# Editing a minibinder against the regulator MhqR

The starting design was a helical minibinder of 91 residues, set against the HTH-type transcriptional regulator MhqR from Ferrimicrobium.

Target sequence: MQECASSKVKTATLGAFRSLLGAHARLLWQLDLELNASHGLSFADFEVLLHLYSAEGGELRLSELAELALVSRSALSRRIDSLVGQGWVSRRSCPTDRRGTFAVLTETGRMKVDESVVTHDAVLTRMLSKRLGDEDLGTLQKMLDEVVDRE

Starting design: MNARKILDLTLELFNRAGVPVDEDEFFNFGYAMYAELKSQNQEDEETKREFVKHFLRFLFFYFGGGSQEEFDRLLSSISPEEFQEFLDLLD

Predicted complex (target, then binder):
């Protein structure tokens, strides 16, 4: 006889889940608000630019970028088209793999990150660094990495 | 129930504008964003209007709705009566 899996979630689990959702929502709201106000950027666009900025050579495969995105996967292609239209990103096809397309940060896109990352960092410092301290931030990262890892 | 009503209005607006959304993802994320919108509640009506616009702009870009020009067009398509409905649901 197969034992029935419990459908009841422990109070501690629900509490942690709600706190994670709340923190995520609050951070994204504030990042988007201040990036838009200071630089005319959505957080969703800034995050794509930041991933590219951080990558070797300023480029990533679209498949890699989709995995790194903090926004819906359905949105990535439209977002890339918008960023190309702004002149911040270009597309590069892989000569040896026709399905391989890279998003490439342009010089103008790099300059946009340079000016906007100050705002991004200030928000994170105010909302995370000053509230949690370095030891607690390290512990938080380790705990969340456990949740993100698949078996 | 105001959270659900605001999200229903937003989804209807996005559907009118041709913004492709997965409804389950939209509502799951949207409830969290409504909580942020509500926490920004202000007595000043002009500030309330700006936060509603921010809420809509955030969700529009998050779901890949398009360019700033497309968002501006979406925003212009909202009648004063519809926009007042958003404001009333914040109270």
């Amino acid at each position: 006889m197969q034992e029935c899996a419990s459908s009841k979630v422990k109070t501690a689990t629900l509490g942690a889940f709600r706190s994670l959702l709340g923190a995520h929502a609050r951070l994204l709201w504030q990042l988007d608000l201040e990036l838009n106000a200071s630089h005319g950027l959505s957080f969703a666009d800034f995050e794509v630019l930041l991933h590219l900025y951080s990558a070797e050579g300023g480029e990533l495969r679209l498949s890699e970028l989709a995995e790194l995105a903090l926004v819906s996967r359905s949105a990535l292609s439209r977002r890339i088209d918008s960023l190309v239209g702004q002149g911040w990103v270009s597309r590069r096809s892989c000569p040896t793999d026709r399905r391989g397309t890279f998003a490439v940060l342009t010089e103008t896109g790099r300059m946009k990150v340079d000016e906007s990352v100050v705002t991004h960092d200030a928000v994170l410092t105010r909302m995370l660094s000053k509230r949690l301290g370095d030891e607690d931030l390290g512990t938080l990262q380790k705990m969340l990495d456990e949740v993100v890892d698949r078996e | 129930m105001n959270a659900r009503k605001i999200l229903d209005l937003t989804l209807e607006l996005f559907n009118r504008a041709g913004v492709p959304v997965d409804e389950d993802e939209f509502f799951n994320f949207g409830y969290a964003m409504y909580a942020e919108l509500k926490s920004q509640n202000q007595e000043d009506e002009e500030t309330k209007r700006e936060f509603v616009k921010h809420f809509l702009r955030f969700l529009f870009f998050y779901f890949g709705g398009g360019s700033q020009e497309e968002f501006d067009r979406l925003l212009s398509s909202i009648s004063p009566e519809e926009f007042q409905e958003f404001l009333d649901l914040l109270d």

All structures and effects of edits described here were inferred by computation, not measured.

The binder presented mainly its second and third helices. Its Glu36, Leu37, Phe51, His54 and Phe55 gathered around the target's Trp29, while Phe58 lay against target Leu28 and Asp32. The end of the third helix offered backbone hydrogen bonds to target Arg78 and Arg79. Each design was made from, and compared with, the best so far, called the parent sequence. Edited residues always belong to the binder.

## The third helix and its surroundings

The first design changed Arg57 to Glu and Phe61 to Met. Arg57 had hydrogen-bonded to the target's Asn36, while Phe61 had rested on target Ser42 and bonded through its backbone to Arg79. The modelled interaction was about as strong, and the parent sequence stayed. Those contacts all survived, which may explain the tolerance, although Glu57 brought a negative charge near the target's acidic Asp32.

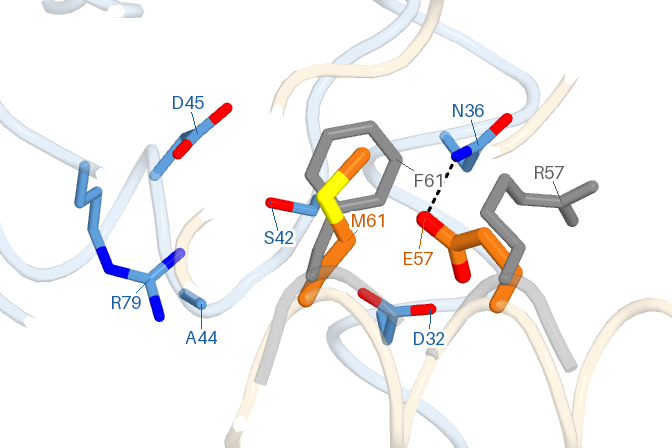
Arg57 to Glu and Phe61 to Met near target Asp32, Asn36, Ser42 and Arg79, with old side chains gray, new ones orange and target residues blue. Here and below, any dashes link polar atoms that lie close in one sampled model; the discussion ignores those that don't recur across predictions.

Next came His54 to Gln. The histidine had lain against the target's Trp29, Asp32 and Leu33, with a hydrogen bond to the Trp29 backbone. The calculation had no clear preference, and the edit was not kept. Gln54 still touched Trp29 and Leu33 but bonded to Asp32, apparently trading one polar contact for a comparable one.

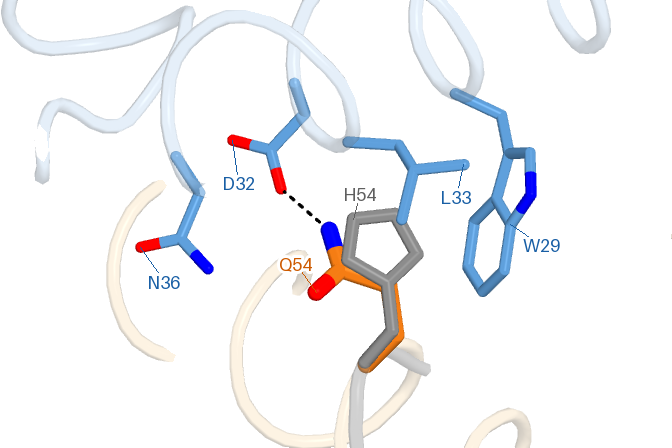
His54 to Gln beside target Trp29, Asp32, Leu33 and Asn36.

Another design combined Glu25 to Gln, in the second helix, with Phe58 to Trp. Glu25 had touched the target's Ser72, and Phe58 its Leu28 and Asp32. The pair was disfavored by the calculation, and the binder could no longer be placed reliably. The larger ring may have crowded the target helix, or the lost charge may have mattered.

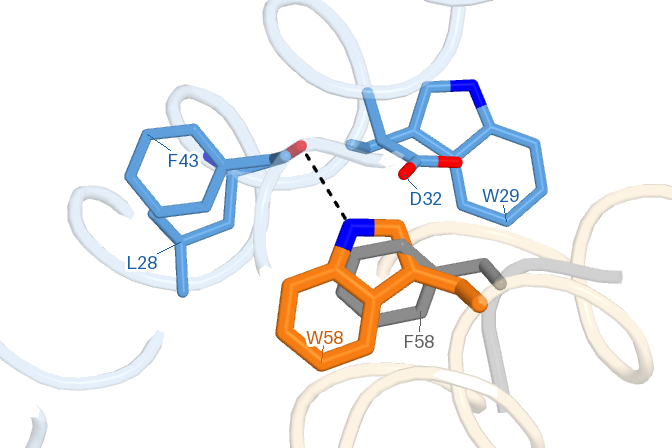
Phe58 to Trp among target Leu28, Trp29, Asp32 and Phe43.

In the loop after the third helix, Gly65 to Gln replaced a residue that had only grazed the target's Arg78. The modelled interaction got weaker. The binder's position became too uncertain to read contacts from. Glycine allows backbone turns that other residues resist, so this loop may have needed that freedom.

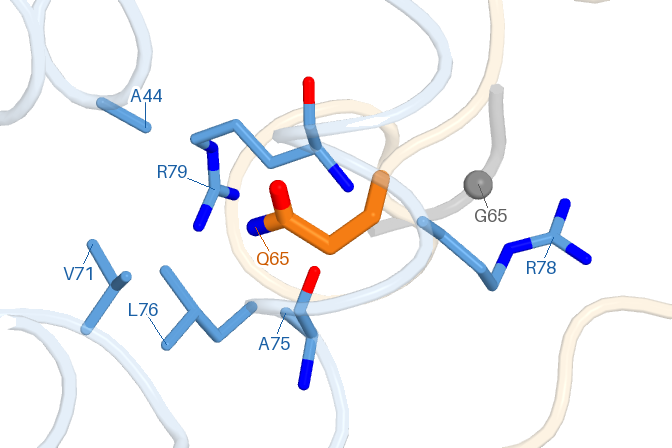
Gly65 to Gln, overlaid on the parent sequence's pose, near target Ala75, Arg78 and Arg79.

## Along the target's Trp29 helix and nearby loops

Ala32 to Leu enlarged a second-helix residue that had just reached the target's Ala25. This was computed to be favorable, and the design became the parent sequence. Leu32 lightly touched both Leu21 and Ala25 of the target. A longer nonpolar side chain plausibly covered more of this hydrophobic patch, though the contacts were slim evidence.

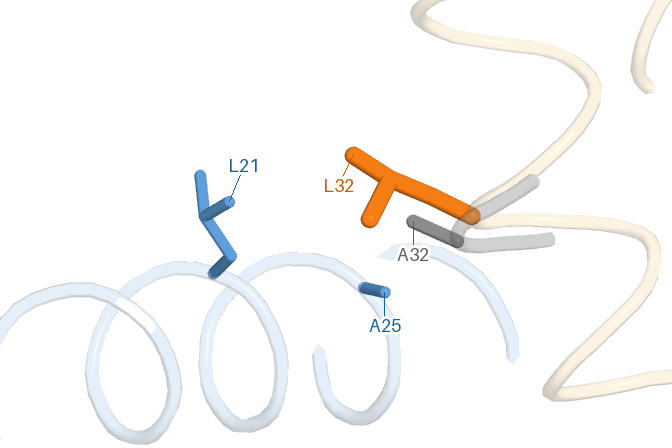
Ala32 to Leu opposite target Leu21 and Ala25.

Phe58 to His was then paired with Gly64 to Val. In this parent sequence, Phe58 had contacted the target's Leu28, Trp29 and Asp32, and the Gly64 backbone had bonded to target Arg78. The calculation disfavored the design. Val64 kept the backbone bond, but His58 touched only Asp32. Lost hydrophobic packing was a likely cost, which new contacts elsewhere, including a salt bridge from binder Glu70 to Arg78, did not seem to repay.

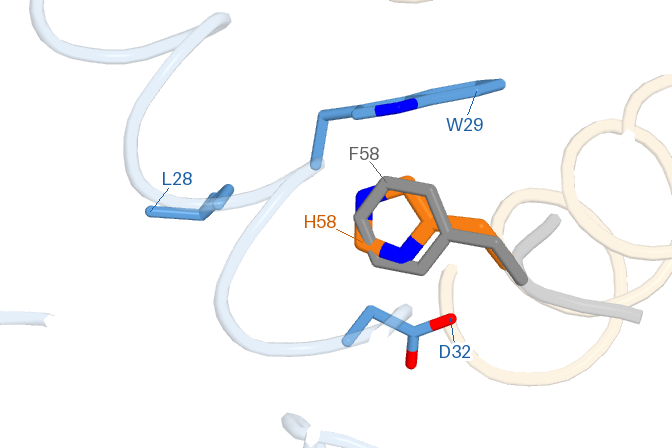
Phe58 to His facing target Leu28, Trp29 and Asp32.

Tyr62 to Asn altered a residue late in the third helix whose backbone had bonded to the target's Arg79. The edit was computed to be unfavorable. Asn62 merely brushed Arg79, suggesting that in this setting the bond was lost with nothing to replace it.

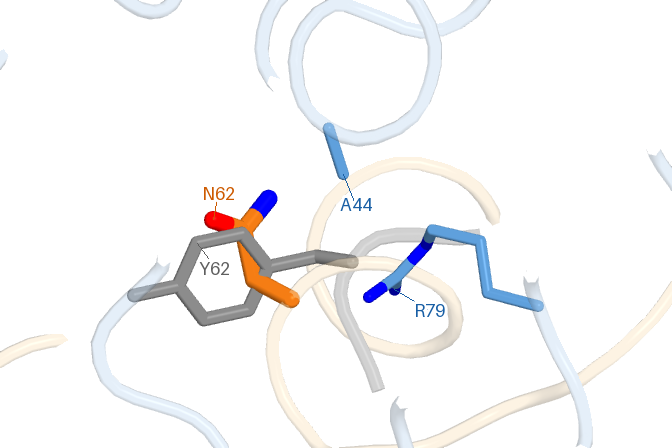
Tyr62 to Asn near target Ala44 and Arg79.

The next design carried Gln40 to Val and Phe58 to Tyr. Gln40, in a loop, had leaned on the target's Trp29, and Phe58 on its Leu28, Trp29 and Asp32. The modelled interaction got much weaker, and no dependable arrangement of the complex emerged. Burying tyrosine's hydroxyl in a snug site could have been costly, but Val40 may have contributed too.

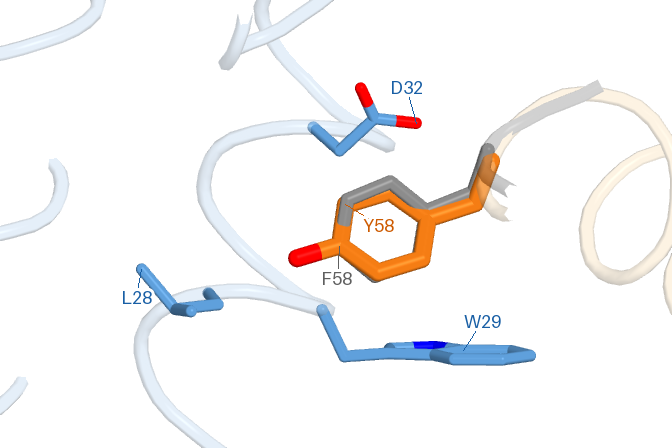
Phe58 to Tyr beside target Leu28, Trp29 and Asp32.

Phe29 to Tyr, in the second helix, came with Phe63 to Val, in the third. Phe29 had sat against the target's Leu28, and the Phe63 backbone had bonded to target Arg78. The calculation favored the pair, and both edits were carried forward. Tyr29 only skimmed target Leu70, and Val63 target Ala75, so their own contacts explained little. The gain may have come from a resettling of the binder, whose Glu25 now bonded to the target's Ser72 backbone, Phe51 met target Trp29, and Glu70 formed a salt bridge with Arg78.

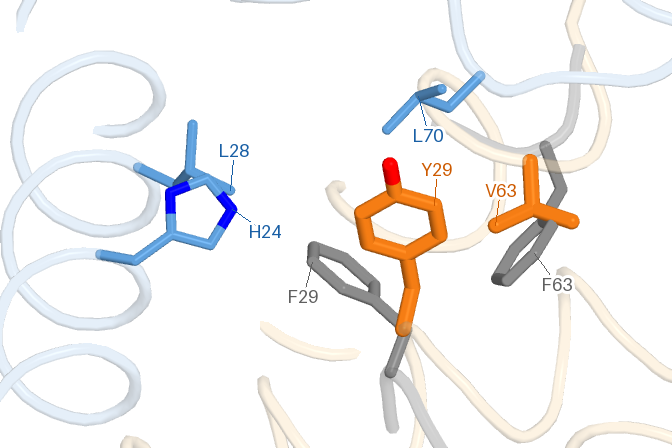
Phe29 to Tyr and Phe63 to Val, with target His24, Leu28 and Leu70.

## Between the target's Ala44 and Trp29

Tyr62 to Asn was tried on this new parent sequence, where the tyrosine had packed against the target's Phe43 and Ala44. The modelled interaction weakened. Asn62 hydrogen-bonded to target Asp32 and the Ala44 backbone but left Phe43, and binder Glu25 lost its bond to the target's Ser72 backbone. The new bonds apparently did not cover those losses.

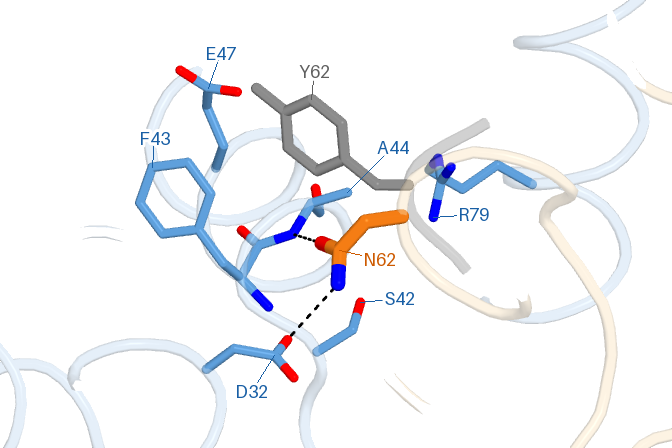
Tyr62 to Asn among target Asp32, Phe43, Ala44 and Arg79.

Leu37 to Tyr and Phe51 to Lys replaced two residues that had both touched the target's Trp29. The result was computed to be roughly neutral, and neither edit was adopted. Both new side chains still met Trp29, and binder Ser39 gained a hydrogen bond to target Arg26. A tyrosine ring and the hydrocarbon stretch of lysine can each lie against tryptophan, which probably preserved the packing.

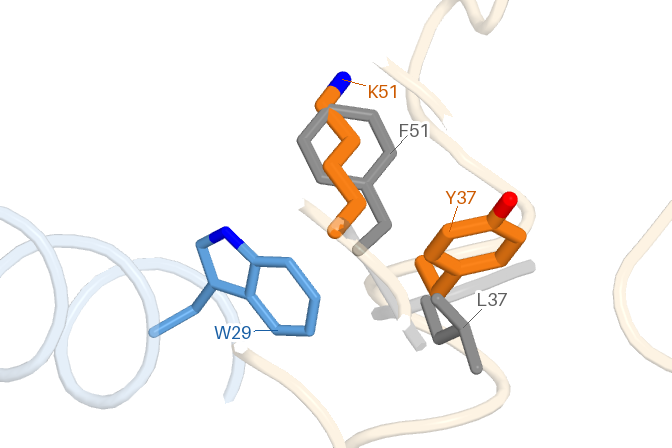
Leu37 to Tyr and Phe51 to Lys around target Trp29.

Phe61 to Gln was then combined with Tyr62 to Asn. Phe61 had touched the target's Ser42 and made a backbone bond to its Arg79, while Tyr62 had covered target Phe43 and Ala44. The modelled interaction got stronger, and this became the parent sequence. Gln61 kept both old contacts. Asn62 bonded to target Asp32, to the backbones of Phe43 and Ala44, and through its own backbone to Arg79. Binder Glu25 exchanged its bond to the target's Ser72 backbone for bonds to Ser74 and the Arg73 backbone.

Asn62 alone had been disfavored in the same parent sequence, so Gln61 made the difference in its presence, perhaps by letting the helix end settle where asparagine could satisfy more polar partners. Gln61 was never tried alone.

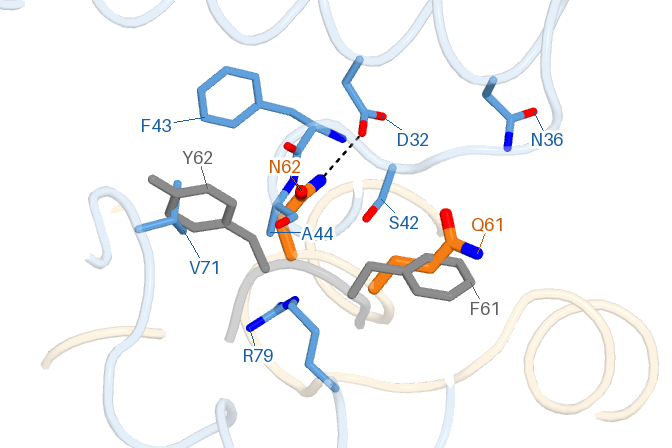
Phe61 to Gln and Tyr62 to Asn with target Asp32, Ser42, Phe43, Ala44 and Arg79.

## Polar contacts and the interface rim

His54 to Gln was next paired with Gln68 to Ser, in the fourth helix. His54 had contacted the target's Trp29, Asp32 and Leu33, and Gln68 had hydrogen-bonded to target Asn36. The computed interaction hardly changed, so the parent sequence stood. Gln54 bonded to both Asp32 and the Trp29 backbone, whereas the shorter Ser68 scarcely reached Asn36. Gain and loss may have cancelled, or both may have been minor.

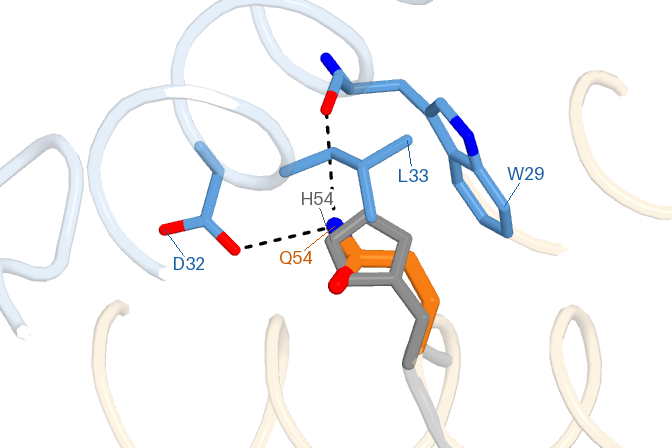
His54 to Gln against target Trp29, Asp32 and Leu33.

His54 to Gln was also made alone, replacing the ring that lay on the target's Trp29, Asp32 and Leu33. The calculation neither favored nor disfavored it, and it was set aside. The hydrogen bond moved from the Trp29 backbone to Asp32, seemingly an even exchange, and binder Phe51 slipped off Trp29 at no evident cost.

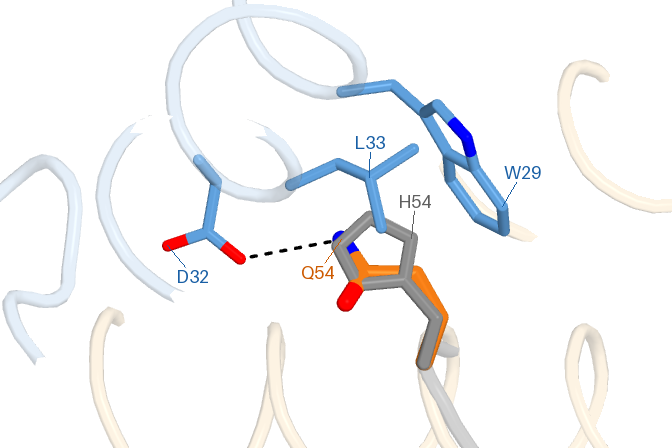
His54 to Gln with target Trp29, Asp32 and Leu33.

Tyr29 to Leu came with Asp44 to Asn. By now Tyr29 had settled against the target's His24, Leu28 and Val71, hydrogen-bonding to His24 and the Leu70 backbone. The binder's Asp44, in a loop, had no lasting target contact. The design was computed to be unfavorable. Leu29 only grazed Leu28, Asn44 stayed clear of the target, and binder Glu25 lost contacts with target Ser72 and Arg73. Removing tyrosine was the likelier cause, since leucine has neither its reach nor its hydroxyl, though the edits were not separated.

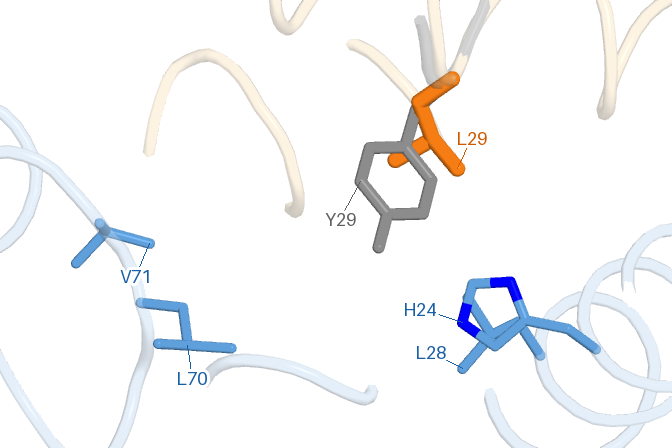
Tyr29 to Leu near target His24, Leu28, Leu70 and Val71.

Glu69 to Ala removed a fourth-helix charge that had made no persistent contact with the target. The modelled interaction stayed much the same, and the edit was dropped. Ala69 found no partner either, so the position probably mattered little to the interface.

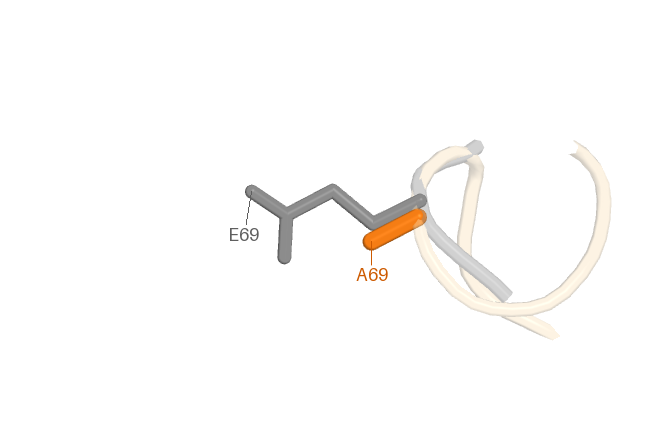
Glu69 to Ala, with no target residue near enough to draw.

Asn2 to Lys, in the first helix, accompanied His54 to Gln. Asn2 had lacked any regular target contact, while His54 had rested on the target's Trp29, Asp32 and Leu33. The pair was computed to be about neutral and was not retained. Lys2 remained unengaged, and Gln54 again bonded to Asp32 in place of the Trp29 backbone, consistent with the two residues being interchangeable at position 54.

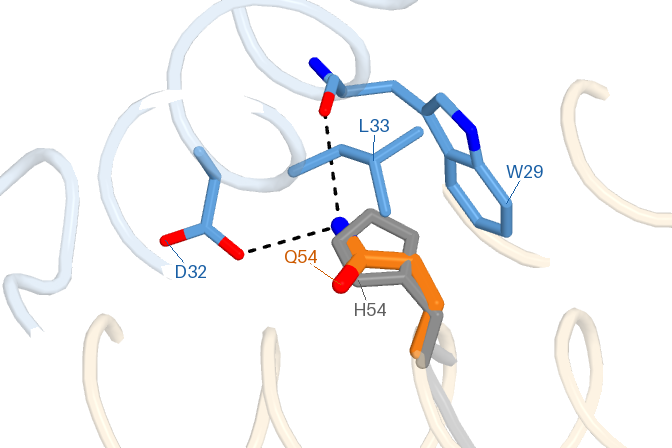
His54 to Gln alongside target Trp29, Asp32 and Leu33.

## The whole interface

The best design carried Phe29 to Tyr, Ala32 to Leu, Phe61 to Gln, Tyr62 to Asn and Phe63 to Val. The calculation favored it over the start by a wide margin, and its interface was predicted with confidence.

Final design: MNARKILDLTLELFNRAGVPVDEDEFFNYGYLMYAELKSQNQEDEETKREFVKHFLRFLFQNVGGGSQEEFDRLLSSISPEEFQEFLDLLD

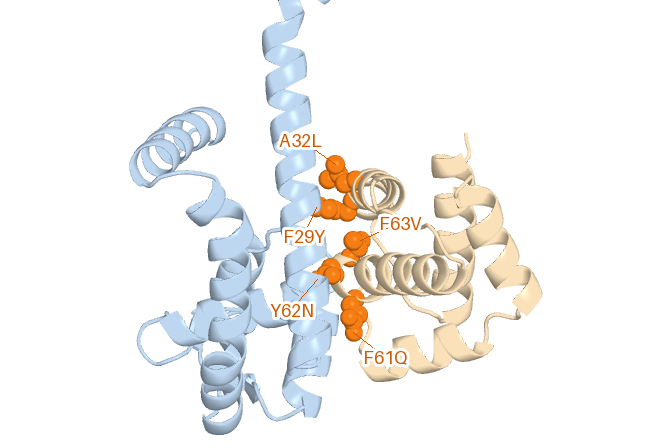
The final complex, with the target pale blue, the binder pale orange and side chains that differ from the start as orange spheres.

The predictions favor a binder that covers the target's Leu21, Ala25, Leu28 and Trp29 with nonpolar side chains, notably Leu32, Met33, Phe55 and Phe58. Nearby, binder positions 37 and 51 accepted other long side chains, and position 54 took histidine or glutamine. At binder position 29, tyrosine appears to suit the target by both packing and hydrogen-bonding between its His24 and Leu70.

Toward the target's Asp32, Phe43 and Ala44, the predictions favor the amides Gln61 and Asn62 together, with the binder's backbone there bonding to target Arg78 and Arg79. Charged binder residues complete the modelled interface: Glu25 meets the target's Ser72 loop, and Glu36, Arg57 and Glu70 pair with target Arg26, Asp32 and Arg78, respectively.

The predictions argue against Asn62 while Phe61 remains, against glutamine in place of Gly65, and probably against leucine at position 29. They also favor keeping Phe58, since designs with tryptophan, histidine or tyrosine there were all disfavored, although each carried a second edit.